A cysteine at the end of a helix marks this site on the target, a bacterial HTH arsR-type domain-containing protein. Around it lie leucines, aspartates and a histidine, a mixture of greasy and polar surface.

Target sequence: MNYENYGQMLKAMADPNRLKIIDLLSCGSLCACDILDHFDFTQPTLSHHMKVLQAAGIISARKEGKWQHYTLRPEFIDLFKRDTDTLLNASEHCVCDDGPLQENDSRKGVLTNEKD

The binder is a 124-residue nanobody with this starting sequence: EVQLLESGGGEVQPGGSLRLSCAASGFTLSVYFTSWYRQAPGKQREWVSTITKLGFPLYAESVKGRFTISRDNAKNTLYLQMSSLRAEDTAVYYCARIGPQKSSLRYADGIDVWGQGTLVTVKP

The two are predicted to dock like this:
Amino acid sequence: MNYENYGQMLKAMADPNRLKIIDLLSCGSLCACDILDHFDFTQPTLSHHMKVLQAAGIISARKEGKWQHYTLRPEFIDLFKRDTDTLLNASEHCVCDDGPLQENDSRKGVLTNEKD
Amino acid sequence: EVQLLESGGGEVQPGGSLRLSCAASGFTLSVYFTSWYRQAPGKQREWVSTITKLGFPLYAESVKGRFTISRDNAKNTLYLQMSSLRAEDTAVYYCARIGPQKSSLRYADGIDVWGQGTLVTVKP
Repeated sequence: MNYENYGQMLKAMADPNRLKIIDLLSCGSLCACDILDHFDFTQPTLSHHMKVLQAAGIISARKEGKWQHYTLRPEFIDLFKRDTDTLLNASEHCVCDDGPLQENDSRKGVLTNEKD
Repeated sequence: EVQLLESGGGEVQPGGSLRLSCAASGFTLSVYFTSWYRQAPGKQREWVSTITKLGFPLYAESVKGRFTISRDNAKNTLYLQMSSLRAEDTAVYYCARIGPQKSSLRYADGIDVWGQGTLVTVKP
């Protein structure tokens, strides 16, 4: 994991309006005009939010005619999911455990959330 | 099997109100963008409203302030509360699911499931 890169993504997402913009873009590409119609802020404010998201590698922009079109980057989606999953998953060998789980326990697999 | 079933259509006087319902089966509404569309006689089907996966409502300009989209996740049901109805709101209203592309729709927009529609008639 690249902590600096991951932290920049988190900083860019730490805003309710930018989270709503990401939510809108999860369905597909949108132009600046379509995004503005759903917010109370101005075009300069939208431009600021988009610059923050673009600098963090979250979105890409493409000019079609006179309008900017925005898309979530597939590289961001894949990397952020993977890094978040890696960050939050428990390790088999954690320093906080009294000892590691046996490798044969992990090979047996856990079919349910049973507690021994 | 994936299905959308609309109900709640009927006749109403101008200025009246109706609530449309769309019961979803075979999938969870809250993991998709879902929409209302309408088609007046002799016209193309037009977008009315969309609700995002996280519940952010979007409206066509012609219905802003009069229509409210909402979702009940426990009932797996999408709603359209229509108020201040006008003659030009007369149409068949369709519930629609926007198709997923592995958790992102950045490469394609499109409806992959349509309901059968429910008729709303606003009397002149």

All structures and outcomes here are computed predictions, plausible but unverified by measurement. Numbering is sequential along each chain, and mutations always belong to the binder. Each design is compared with the baseline, the best design so far, which changes only when a variant outranks it. At the start, the binder's CDR2 loop lies against target Lys20, Asp23, Leu24, His38 and Phe39, while CDR1 and CDR3 meet the cysteine, Cys27.

We begin with p.Ser104Leu and p.Asp109Ser, at two CDR3 positions with no lasting hold on the target. With both mutations, the complex is predicted to be about as stable as before. The binder shifts, its Leu104 grazes target Ser29, and its Leu105 leaves target Cys27. Neither mutation is kept.

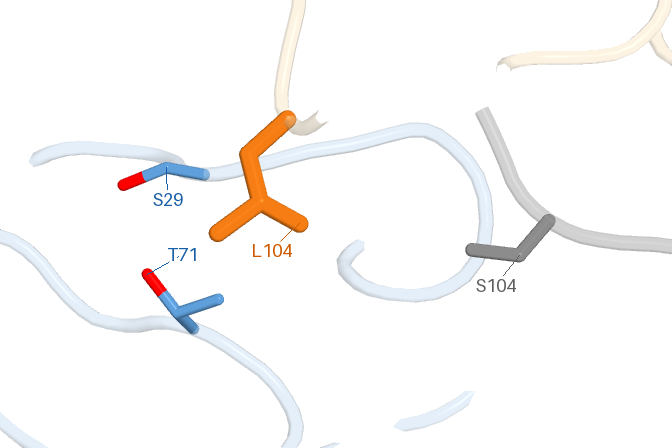
Close-up of p.Ser104Leu near target Ser29 and Thr71, with the old binder laid onto the new pose, the old side chain gray, the new one orange and target residues blue. Only one of the repeated predictions is pictured each time, with dashes for its possible hydrogen bonds; a bond that most other predictions lack is treated as absent in the text.

Next, p.Leu105Tyr replaces the CDR3 leucine that rests on target Cys27. This mutation is likely beneficial for binding. The tyrosine lies against target Leu30, Asp34 and His38, and hydrogen-bonds to His38 and the Asp34 backbone. A broad ring with a polar tip seems to suit this mixed patch. The design becomes the baseline.

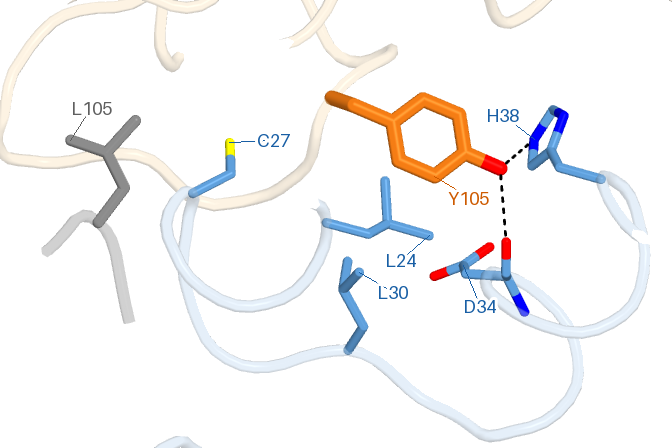
The p.Leu105Tyr site, old binder laid onto the new pose, with target Leu24, Cys27, Leu30, Asp34 and His38.

In CDR2, p.Leu58Glu changes a residue touching target Leu24 and His38. The modelled interaction is greatly weakened. No reliable binding arrangement emerges, perhaps because a carboxylate is costly to bury against a leucine. The binder keeps Leu58.

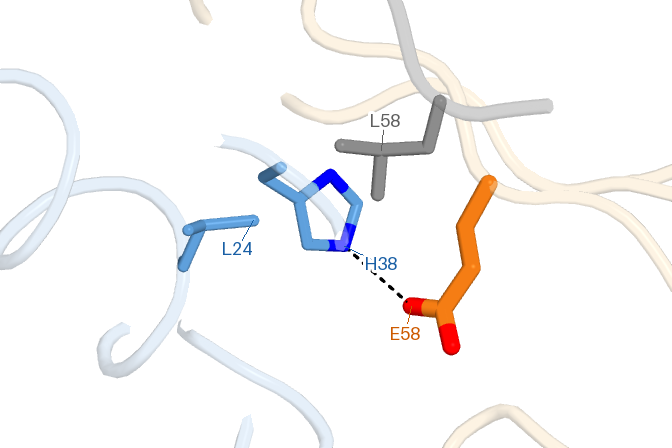
Binder p.Leu58Glu beside target Leu24 and His38.

The mutation p.Lys102Asp reverses the charge of a CDR3 residue that skims target Cys27 and Gly28. This variant is expected to associate about as readily as the baseline. Binder Asp102 and Ser103 both gain main-chain hydrogen bonds to the backbone of target Cys27, so extra bonds need not mean a better design. The lysine stays.

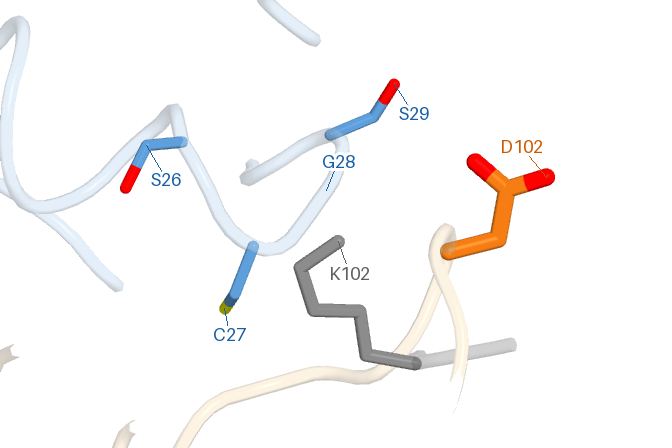
Binder p.Lys102Asp with target Ser26 through Ser29.

Now take p.Phe33Tyr with p.Leu54Tyr. Binder Phe33, in CDR1, sits on target Leu24 and Cys27, and binder Leu54, in CDR2, on target Asp23. The predicted grip is far looser than before. The binder cannot be placed with confidence. An added hydroxyl or a bulkier ring may crowd the helix, but the two effects cannot be separated, and both mutations are dropped.

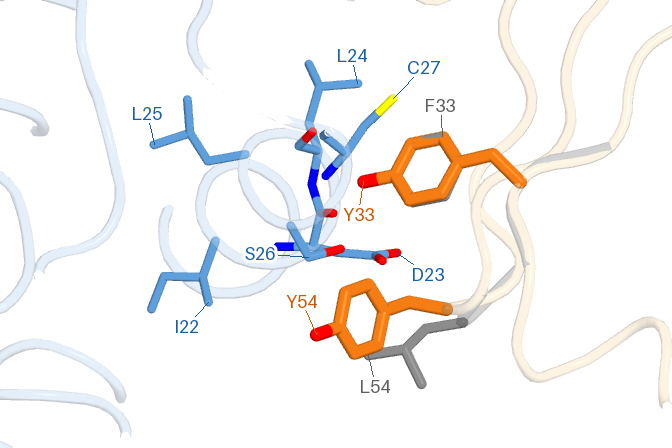
The p.Phe33Tyr and p.Leu54Tyr variant laid onto the earlier pose, with target Ile22 through Cys27.

Two CDR2 neighbours change in p.Gly55Arg and p.Phe56Trp. The glycine brushes target Asp23, and the phenylalanine nestles against target Lys20, His38 and Phe39. If the binder acquires both, the complex is predicted to be less stable. Tryptophan keeps those partners and adds target Leu24, while arginine finds no steady partner. Elsewhere, binder Lys64 loses its hydrogen bond to the target Asp37 backbone, and binder Tyr105 its packing against target Asp34. The added bulk may nudge the interface out of fit, and the baseline stands.

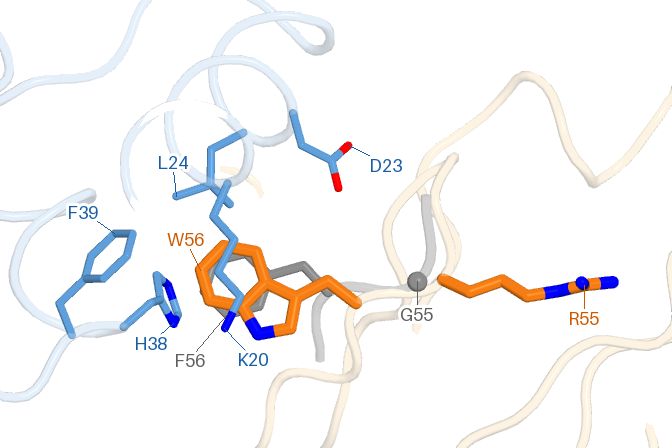
Binder p.Gly55Arg and p.Phe56Trp among target Lys20, Asp23, Leu24, His38 and Phe39.

On its own, p.Phe56Asp puts a short acid in place of the ring on target Lys20, His38 and Phe39. It is likely very detrimental to binding. The model finds no convincing placement, which suggests that any attraction to the target's lysine cannot repay the lost nonpolar surface. Phenylalanine stays.

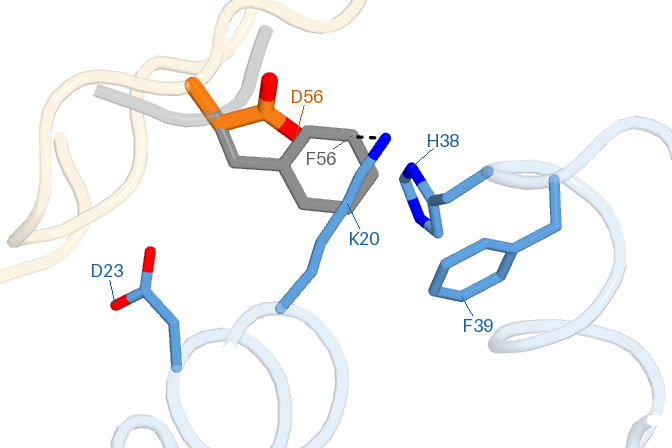
Binder p.Phe56Asp with target Lys20, Asp23, His38 and Phe39.

Another design pairs p.Phe56Glu, at that same ring, with p.Lys102Trp, at the lysine skimming target Cys27 and Gly28. The computed interaction is much weaker. The binder's position is again uncertain. Losing the ring to an acid could be enough, as with aspartate, though the tryptophan's share is unknown. Neither is kept.

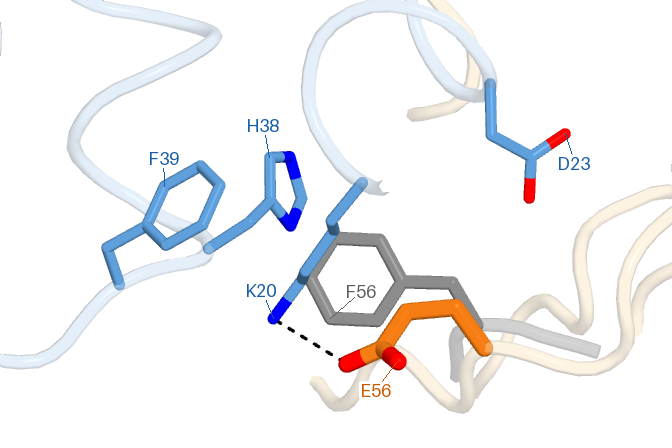
The p.Phe56Glu site with target Lys20, Asp23, His38 and Phe39.

With p.Ser104Gly, CDR3 sheds a side chain that now lightly touches target Cys27, Leu30 and Asp34. The variant is predicted to associate more readily than the baseline. The glycine makes a backbone-to-backbone hydrogen bond with target Cys27, probably because its small size and flexibility let the loop settle closer. It joins binder Tyr105 in the baseline.

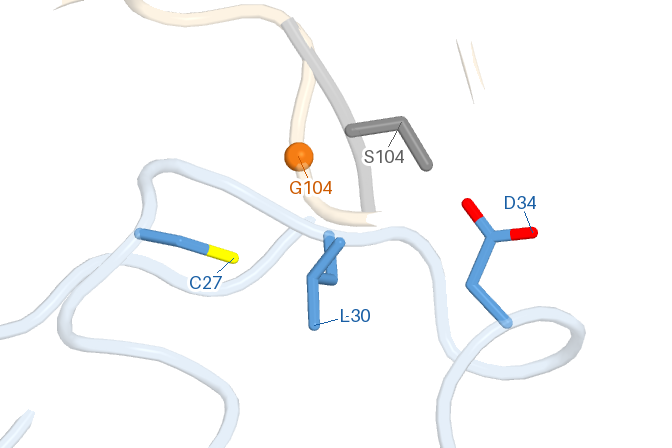
Binder p.Ser104Gly near target Cys27, Leu30 and Asp34.

Consider p.Lys53Leu with p.Phe56Leu, both in CDR2. The lysine forms a salt bridge with target Asp23 and a hydrogen bond with target Ser26, while the ring covers target Lys20, Leu24, His38 and Phe39. The modelled grip is far looser. Binder Leu53 only grazes the lysine's partners, and binder Leu56 misses target His38 and Phe39. These losses apparently outweigh gains elsewhere, including a salt bridge from binder Arg106 to target Asp37. The pair is set aside.

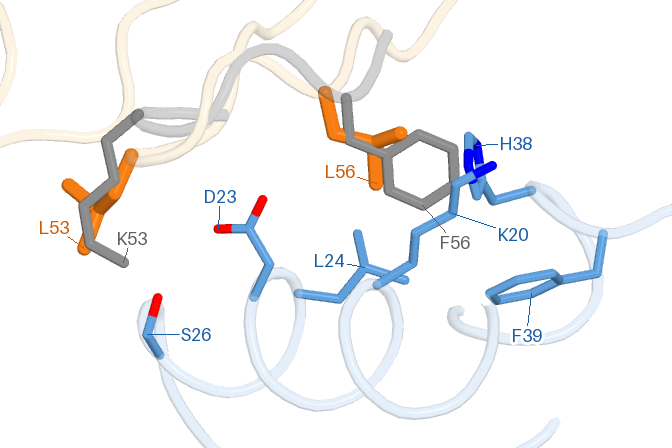
Binder p.Lys53Leu and p.Phe56Leu with target Lys20, Asp23, Leu24, Ser26, His38 and Phe39.

The single mutation p.Lys53His alters the same lysine, bonded to target Asp23 and Ser26. With it, the complex is expected to be far less stable. Histidine scarcely reaches either partner, although binder Ile98 gains contact with target Cys27. In these surroundings, the shorter, mostly neutral side chain seems unable to replace the lost bonds. The baseline is unchanged.

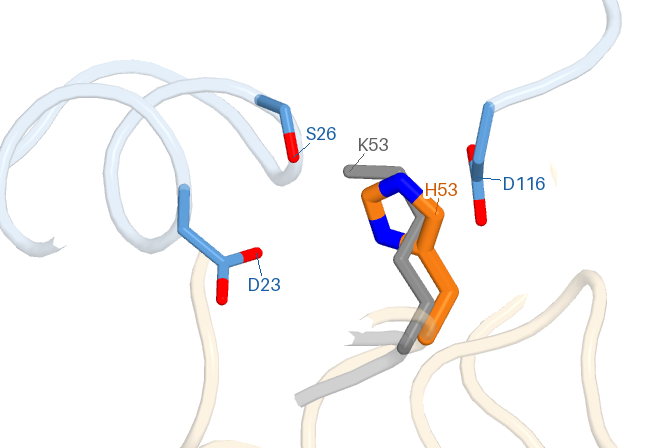
Binder p.Lys53His with target Asp23, Ser26 and Asp116.

In CDR3, p.Arg106Asn replaces an arginine salt-bridged to target Asp34. Relative to the baseline, this is likely detrimental to binding. Asparagine holds no steady contact, presumably lacking both the reach and the charge. Arginine is retained.

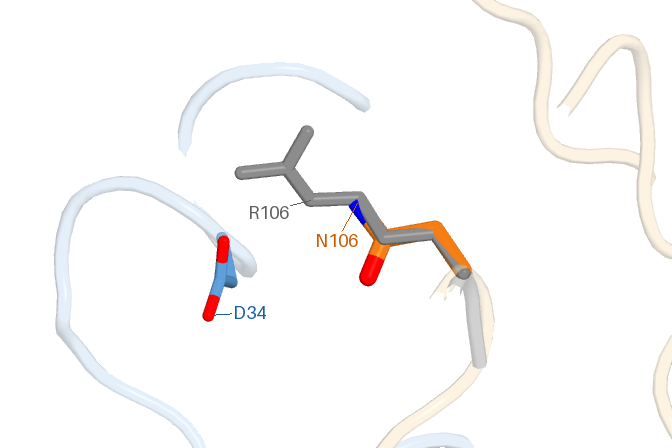
Binder p.Arg106Asn and target Asp34.

Next door, p.Tyr105Asn exchanges the ring that lies on target Leu30, Asp34 and His38 and hydrogen-bonds to the latter two. The predicted interaction is severely weakened. No dependable pose results, suggesting that a small polar group cannot stand in for the ring. The mutation is discarded.

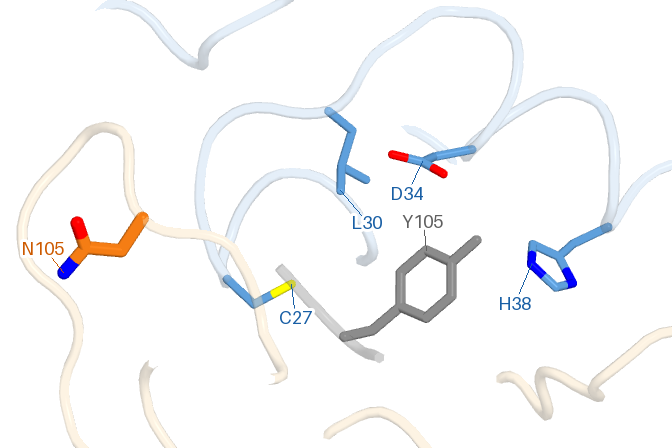
The p.Tyr105Asn variant laid onto the earlier pose, with target Cys27, Leu30, Asp34 and His38.

The mutation p.Tyr105Leu returns that tyrosine, with the same contacts, to the starting leucine. This variant is expected to associate far less readily. Leucine just brushes target Ser29 and Leu30, and binder Gly104 loses its backbone bond to target Cys27. The tyrosine, which stays, may therefore also hold its neighbour in place.

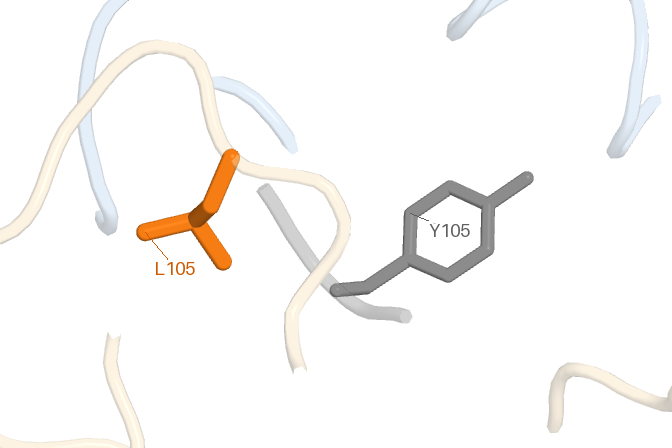
The p.Tyr105Leu site, with the old binder laid onto the new pose.

Now p.Lys102Ile changes the CDR3 lysine at the fringe of target Cys27, Gly28 and Ser29. The computed grip is far looser than before. Isoleucine still skims the first two, so the contacts do not explain the drop. Since aspartate is tolerated on an earlier baseline, the position may prefer a polar residue. Lysine remains.

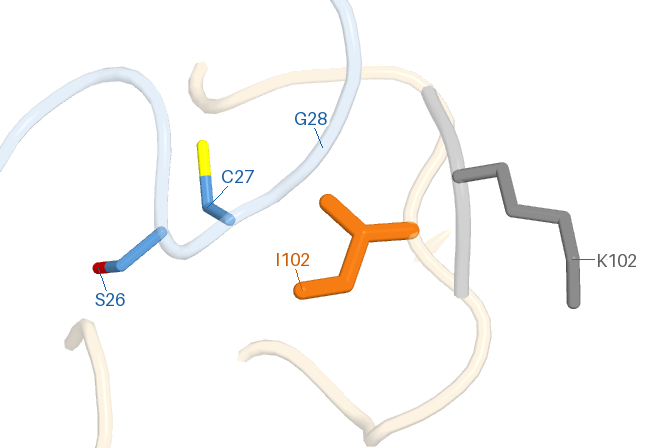
Binder p.Lys102Ile beside target Ser26, Cys27 and Gly28.

Back in CDR2, p.Gly55Leu and p.Phe56Asn replace a glycine with no steady contact and the ring on target Lys20, Leu24, His38 and Phe39. Given both, the complex is predicted to be much less stable. The model settles on no trustworthy arrangement. Loss of the ring is a plausible cause, though the glycine may matter too. Neither mutation goes forward.

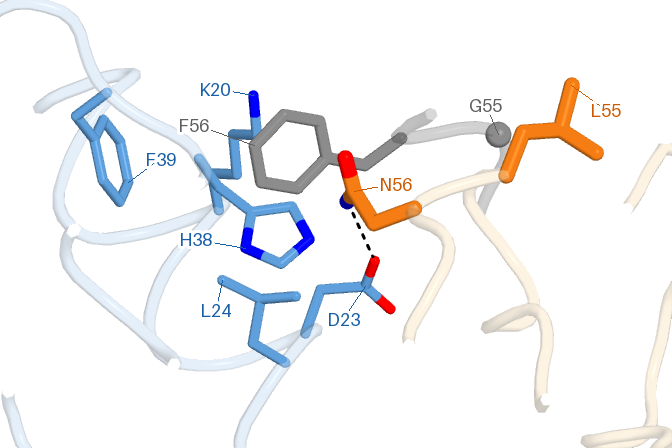
Binder p.Gly55Leu and p.Phe56Asn with target Lys20, Asp23, Leu24, His38 and Phe39.

In the same loop, p.Leu54Ile and p.Tyr59Phe alter a leucine resting on target Asp23 and a tyrosine grazing target His38. Together they are likely detrimental to binding. Both new residues keep the old contacts, which leaves the decline unexplained. The baseline holds.

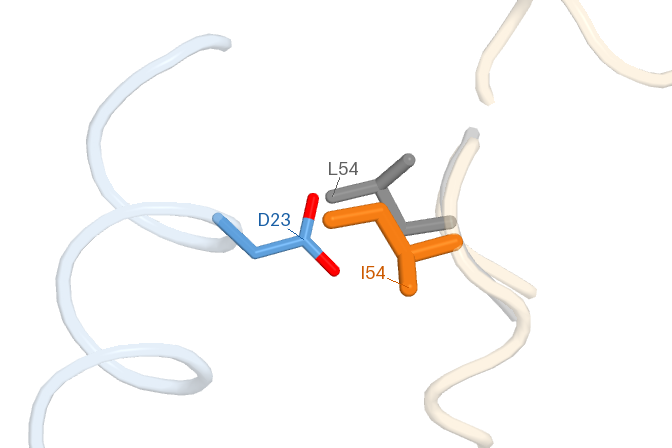
The p.Leu54Ile site of the paired design, with target Asp23.

Taken alone, p.Leu54Ile changes just the leucine on target Asp23. The modelled interaction is weakened here too. The contact persists, but isoleucine branches nearer the backbone and may fit the loop less comfortably. This mutation could account for the pair's decline, and it is not kept.

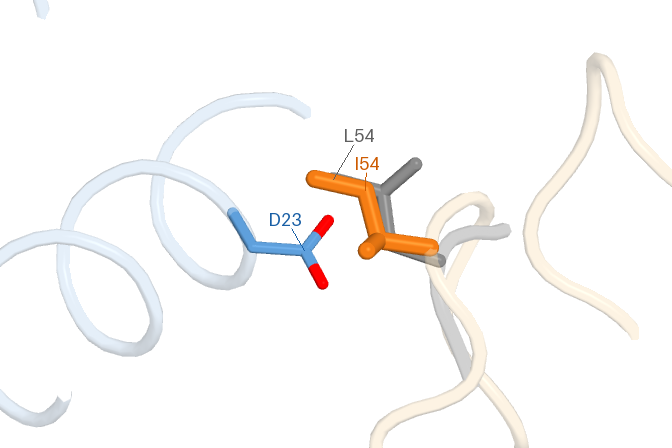
Binder p.Leu54Ile alone, with target Asp23.

Another CDR2 design combines p.Thr52Leu with p.Lys53His. The threonine touches and hydrogen-bonds to target Asp23, and the lysine bonds to target Asp23 and Ser26. The predicted grip is tighter than before. Binder Leu52 lies across target Asp23 and Leu24, while binder His53 presses against that aspartate and hydrogen-bonds to it through both backbone and side chain. Binder Leu54 trades its packing there for a backbone hydrogen bond, and target Leu24 gains binder Tyr105 as it loses binder Phe56. Since histidine alone fares badly, leucine probably reseats the loop in a way that suits it, though leucine is never tried alone. Both mutations are kept.

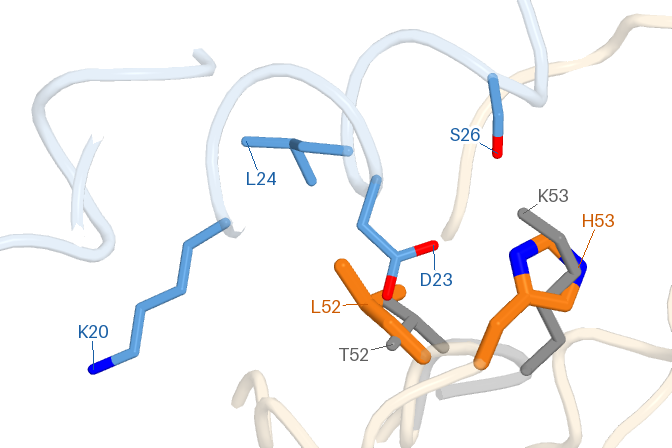
Binder p.Thr52Leu and p.Lys53His with target Lys20, Asp23, Leu24 and Ser26.

The best design overall carries p.Thr52Leu, p.Lys53His, p.Ser104Gly and p.Leu105Tyr. It ranks far above the start, and its interface is predicted with moderate confidence.

Final sequence: EVQLLESGGGEVQPGGSLRLSCAASGFTLSVYFTSWYRQAPGKQREWVSTILHLGFPLYAESVKGRFTISRDNAKNTLYLQMSSLRAEDTAVYYCARIGPQKSGYRYADGIDVWGQGTLVTVKP

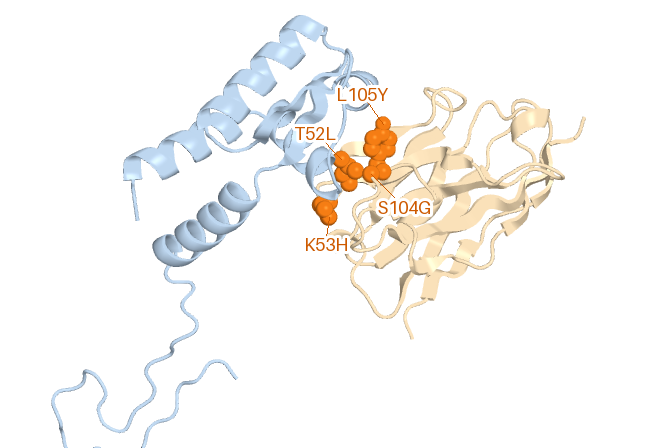
The whole final complex, target pale blue and binder pale orange, with side chains that differ from the start as orange spheres.

Against this target, the predictions favor two aromatic anchors on the binder: Phe56 against target Lys20, His38 and Phe39, and Tyr105 across target Leu24, Leu30 and His38, with a hydrogen bond to the histidine. Binder Phe33 and Leu58 supply supporting nonpolar contact. Target Asp23 is best served by binder Leu52 and His53 together, backed by the main chain of Leu54; with threonine at binder position 52, lysine is preferred at 53. In CDR3, the predictions favor glycine at 104 for the backbone bond to target Cys27, and a long, positive side chain at 106 for target Asp34.

They weigh against acids at binder positions 56 and 58, isoleucine at 54 or 102, smaller replacements for either anchor, and enlarging 55 and 56 together or putting tyrosine at both 33 and 54. Around target Asp23 especially, they favor judging each binder residue together with its neighbours.